# A nanobody against a bacterial WYL domain-containing protein

The nanobody covers a patch of a bacterial WYL domain-containing protein where a helix, an acidic loop and a β-strand lie together. All structures and outcomes here are computed, not measured.

Target sequence: MYDGTKEKVTLLCKNELMNYIVDKFGDEVETSPTDDSHFKAVVEVSVSQTFFAWVFQFNGEVKVTNPSAVVSRYREMLENALK

Starting nanobody: QVQLQESGGGLVQAGGSLRLSCAASGNIYIINLMGWYRQAPGKERELVASILISGYTNYADSVKGRFTISRDNAKNTVYLQMNSLKPEDTAVYYCAANAGSVRVGLAHREDVYDYWGQGTQVTVSS

Numbering runs sequentially along each chain, without an antibody scheme. The binder's CDR1 loop rests on target Pro33 and Asp35, and CDR2 covers the helix at target Asn15, Met18, Asn19 and Val22. CDR3 follows target Asp27 to Thr31, making backbone hydrogen bonds. Each round edits the parent, the best design so far, and edited residues always belong to the binder.

## Around target Pro33

Round 1 is N32S+V102I. Asn32 lies against target Pro33, and Val102 hydrogen-bonds through its backbone to target Thr31. Together, the edits appear to disfavor predicted binding. The variant has no reliable pose, and neither edit can be singled out.

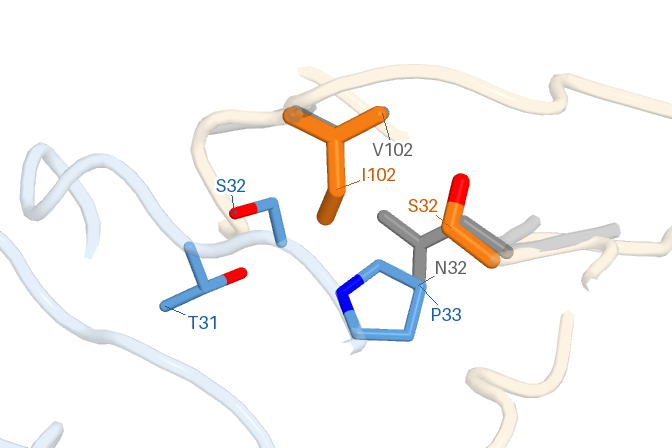
N32S+V102I near target Thr31, Ser32 and Pro33, with old side chains gray, new ones orange and target residues blue. Each close-up shows one of several predicted models, with close polar atoms joined by dashes; the text goes by what most predictions agree on, which may be fewer bonds.

Round 2, N32L+S54T+N58K, changes Asn32 again, along with Ser54, which touches target Asn15 and Met18, and Asn58, which has no steady contact. Predicted affinity falls sharply, and the placement is uncertain. Both variants so far remove Asn32, which hints that it matters without proving it.

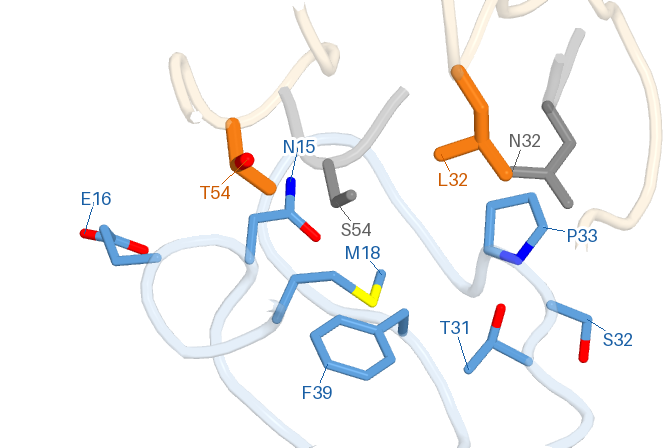
N32L and S54T near target Asn15, Met18, Pro33 and Phe39.

## CDR3 and the acidic loop

Round 3 is G105R. Gly105 makes a backbone hydrogen bond with target Asp27. The prediction places the variant level with the parent. Arg105 keeps that bond, lies against target Asp27 and Glu28, and forms a salt bridge with Glu28, but binder Val104 loses its own bond to Asp27. Gain and loss may cancel.

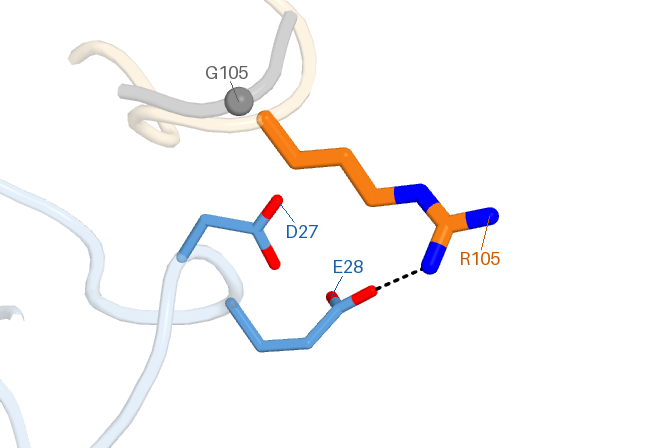
G105R beside target Asp27 and Glu28.

Round 4, V102L+V104L, lengthens two valines whose backbones bond to target Thr31 and Asp27, respectively. The pair seems to hurt modelled binding, and no dependable pose emerges. Valine's branching near the backbone favors extended chains, so leucine may hold this stretch in shape less well.

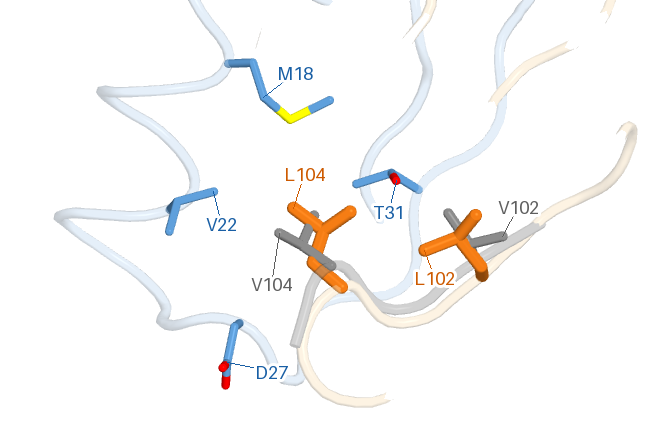
V102L+V104L near target Val22, Asp27 and Thr31.

Round 5, G105F, returns to the glycine bonded to target Asp27. Taken on its own, it appears to disfavor predicted binding, and the binder has no settled position. Since arginine fits, size alone is an unlikely cause. A rigid, uncharged ring probably suits this acidic spot poorly.

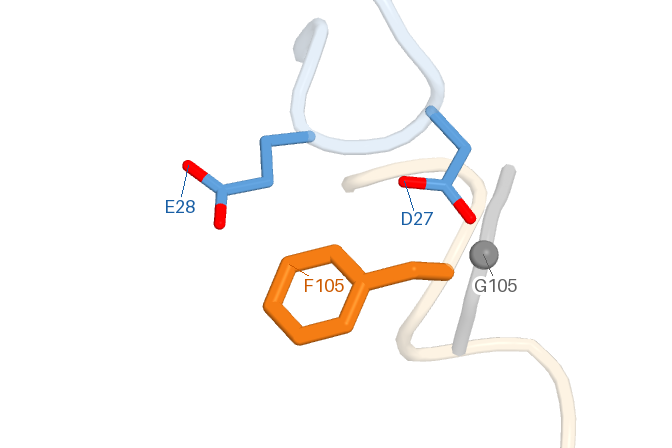
G105F beside target Asp27 and Glu28.

## CDR2 at the helix

Round 6 is S54T alone, at the serine touching target Asn15 and Met18. Predicted affinity rises, and this becomes the parent. Thr54 keeps both contacts and reaches target Phe39, its extra methyl group plausibly improving the nonpolar fit. The loss in round 2 therefore probably comes from the accompanying edits.

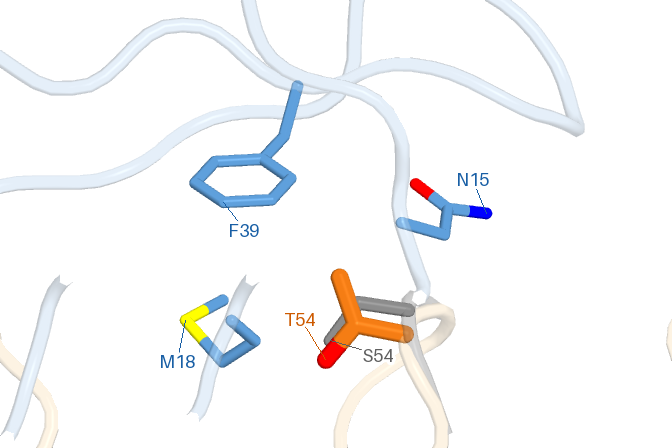
S54T among target Asn15, Met18 and Phe39.

## CDR3 along the strand

Round 7 is S101A+G105R. In this parent, Ser101 hydrogen-bonds to target Glu30, and Gly105 bonds to target Asp27. The pair comes out level with the parent in the prediction. Ala101 still touches Glu30 without the hydrogen bond, while Arg105 forms salt bridges with target Asp27 and Glu28. Binder Val104 switches its backbone bond from Asp27 to target Val29, so contacts seem to be traded with little net gain.

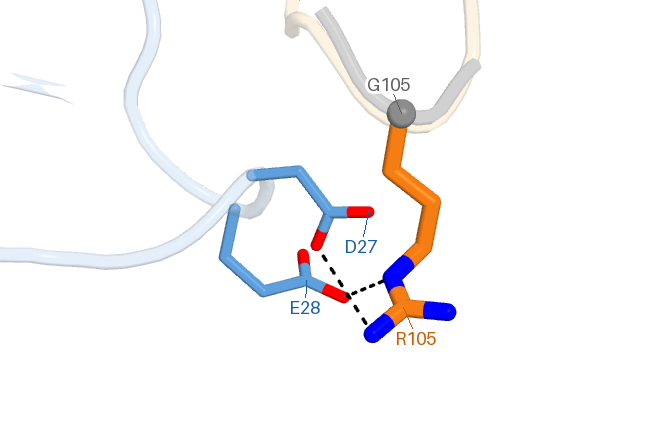
G105R with target Asp27 and Glu28.

Round 8, S101A+R109L+D111E, edits the serine at target Glu30 and two residues without steady contacts. The set seems not to matter for predicted binding. Leu109 and Glu111 stay out of the interface, and binder Val104 gains the bond to target Val29. The serine's hydroxyl appears dispensable.

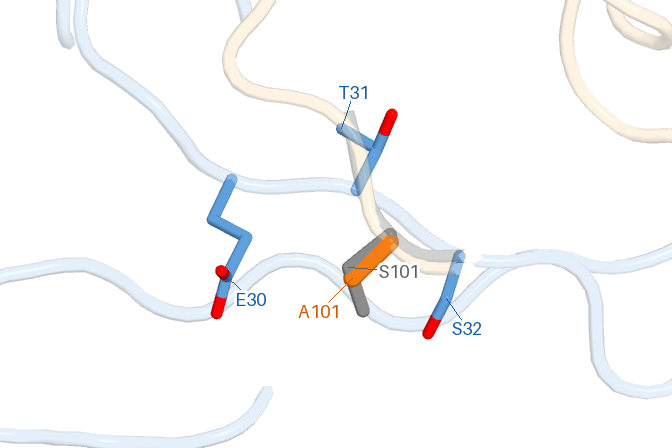
S101A near target Glu30, Thr31 and Ser32.

Round 9 is S101A+G105R+R109L, combining the positions at target Glu30 and Asp27 with the noncontacting Arg109. The combination appears neutral for predicted binding. Contacts largely repeat round 7, though Arg105 bridges only to target Glu28. Leu109 adds nothing evident.

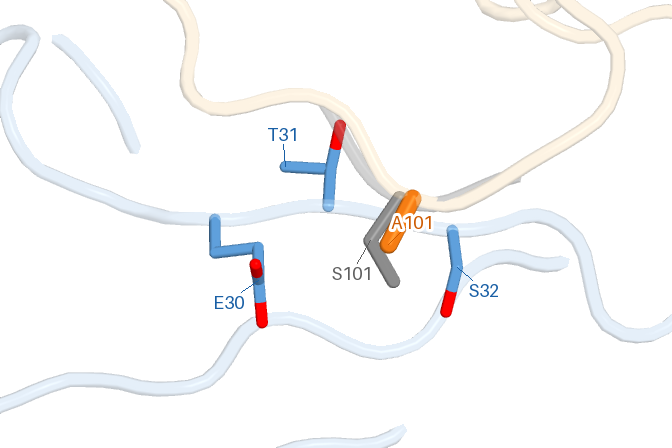
S101A alongside target Glu30 to Ser32.

Round 10 is L52M+A99V+G100F. Leu52 grazes target Met18, Ala99 has no steady partner, and Gly100 brushes target Thr31 and Pro33. Modelled affinity falls. Met52 now sits against Met18, but neither Val99 nor Phe100 engages the target. Added bulk may strain CDR3, though the contacts do not identify the cause.

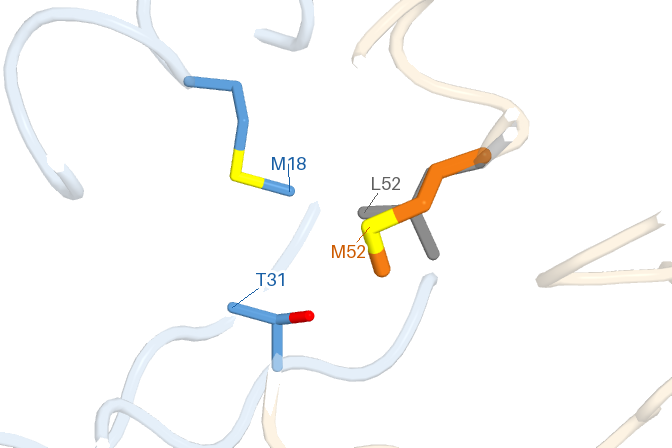
L52M near target Met18 and Thr31.

Round 11 is N32S+R103E+G105E. Asn32 touches target Pro33, Arg103 lies along target Glu28 and Glu30, and Gly105 bonds to target Asp27. The prediction puts this variant far below the parent, with no trustworthy pose. Two new negative charges facing an acidic surface suggest repulsion, although losing Asn32 may contribute.

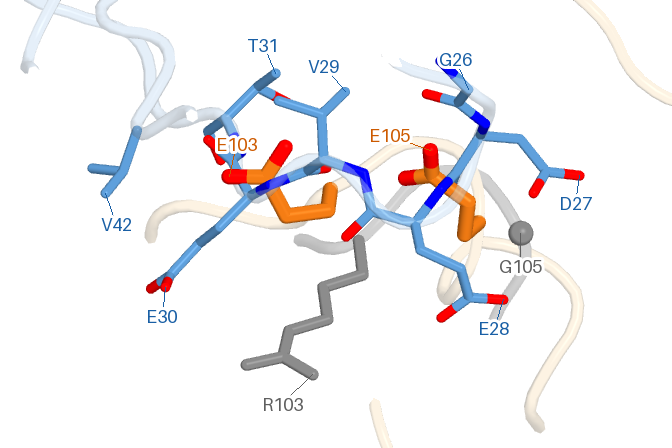
R103E and G105E, laid onto the parent's pose, near target Asp27, Glu28 and Glu30.

Round 12 is Y29P+S101A+G105R. Tyr29, in CDR1, has no steady contact, while Ser101 and Gly105 bond to target Glu30 and Asp27. The set seems to help predicted binding and becomes the parent. Arg105 bridges to target Glu28, and binder Val104 bonds to target Val29. Only Y29P separates this from round 7, so it appears to make the difference in this background. Pro29 makes no steady contact either, but may stiffen CDR1 in a useful shape.

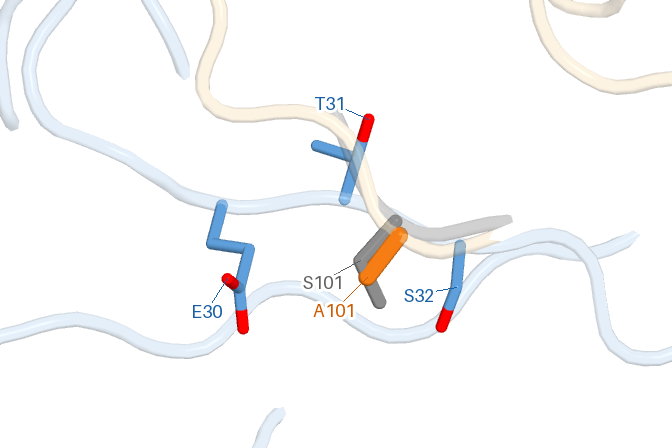
S101A next to target Glu30, Thr31 and Ser32.

## CDR2 and the rim of the interface

Round 13 is I28L+I53V+T54S. Ile28 has no steady contact, Ile53 rests on target Pro33, and Thr54 meets target Asn15, Met18 and Phe39. Together, they appear to disfavor predicted binding strongly. Val53 and Ser54 keep the same partners, so the contacts do not explain the drop. Each is one carbon smaller and may fit more loosely, consistent with round 6, but Leu28 could also matter.

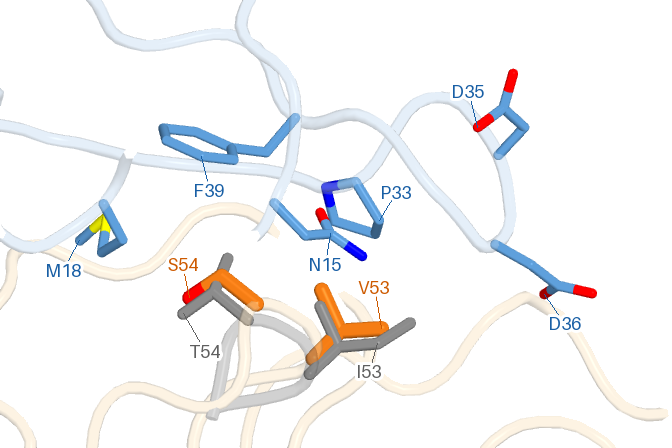
I53V and T54S near target Asn15, Met18, Pro33 and Phe39.

Round 14, L106D+A107I, changes two CDR3 residues with no steady hold on the target. Predicted affinity rises, and both edits carry forward. Neither new residue makes steady contact, but binder Arg103 regains target Glu30 and binder Val104 recovers its bond to target Asp27. The effect is probably indirect, through loop shape.

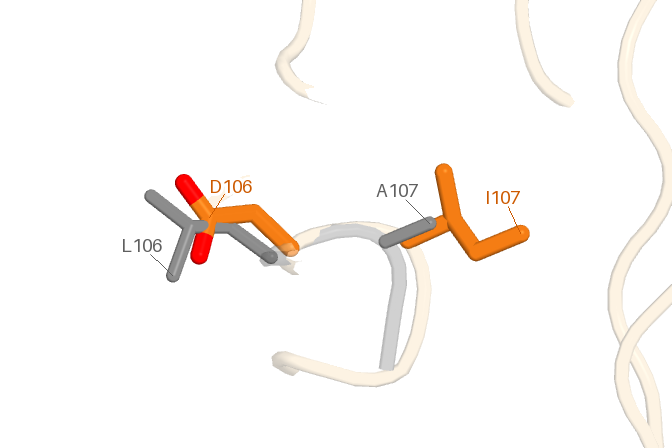
L106D+A107I, with no target residue close enough to draw.

Round 15 is A99L, at an alanine that only skims target Pro33 in this parent. The prediction places it level with the parent, which is retained. Leu99 also just skims Pro33, so the larger side chain seemingly finds little extra surface to bury.

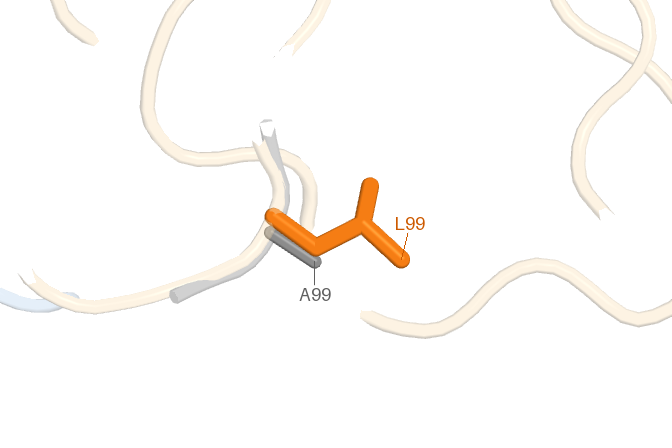
A99L, with no target residue near enough to show.

## CDR3 at target Asp27 to Glu30

Round 16 is L52T+R105T. Leu52 lightly touches target Met18 and Thr31, and Arg105 forms salt bridges with target Asp27 and Glu28. The pair seems to hurt modelled binding badly, leaving no credible pose. Lost charge is probably not the whole story, since glycine also serves at 105. Branched threonine may distort the backbone there, or position 52 may need a larger nonpolar residue.

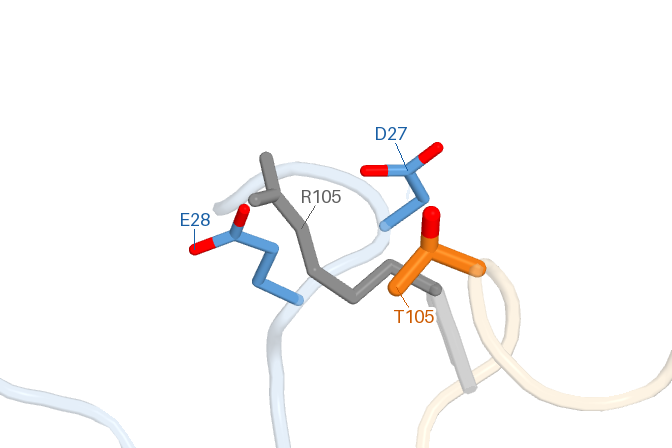
R105T beside target Asp27 and Glu28.

Round 17 is N98L+R103Y+Y113F. Arg103 lies along target Glu28 and Glu30, with a salt bridge to Glu28, while Asn98 and Tyr113 have no steady contacts. Together, the edits appear to favor predicted binding and are kept. Tyr103 gives up the salt bridge but spans target Glu28, Val29 and Glu30, and binder Leu52 settles against target Thr31. The ring's broad face may suit this surface, though Leu98 and Phe113 could help by supporting the loop.

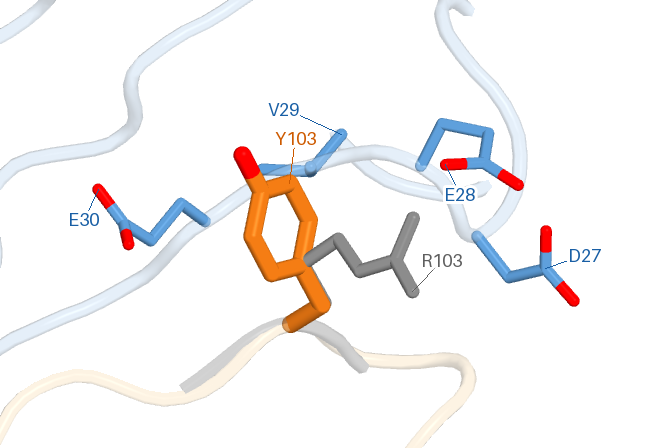
R103Y across target Asp27, Glu28, Val29 and Glu30.

## The whole interface

The round 17 design is the best overall, with predicted binding far above the start and a confidently modelled interface. It carries Y29P+S54T+N98L+S101A+R103Y+G105R+L106D+A107I+Y113F.

Final nanobody: QVQLQESGGGLVQAGGSLRLSCAASGNIPIINLMGWYRQAPGKERELVASILITGYTNYADSVKGRFTISRDNAKNTVYLQMNSLKPEDTAVYYCAALAGAVYVRDIHREDVFDYWGQGTQVTVSS

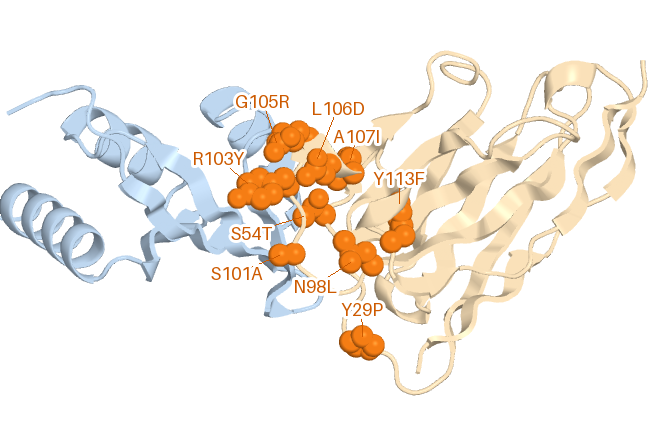
The final complex, target pale blue and binder pale orange, with side chains that differ from the start as orange spheres.

The predictions favor a CDR3 that pairs backbone to backbone with target Thr31, Val29 and Asp27, through binder Val102, Val104 and Arg105. They accept small residues at binder position 101, arginine or tyrosine at 103, and glycine or arginine at 105. At the helix they favor binder Thr54 against target Asn15, Met18 and Phe39, with binder Leu52 and Tyr56 nearby. Binder Ile30, Asn32 and Ile53 cover target Pro33, and Asn32 also hydrogen-bonds to the backbone of target Thr31. Residues without steady contacts, such as binder Pro29, can also help.

The predictions disfavor phenylalanine at 105. With less certainty, because the edits come in groups, they also argue against acidic residues at 103 and 105, threonine at 52 or 105, enlarging Gly100 or the two CDR3 contact valines, shrinking Ile53, and replacing Asn32.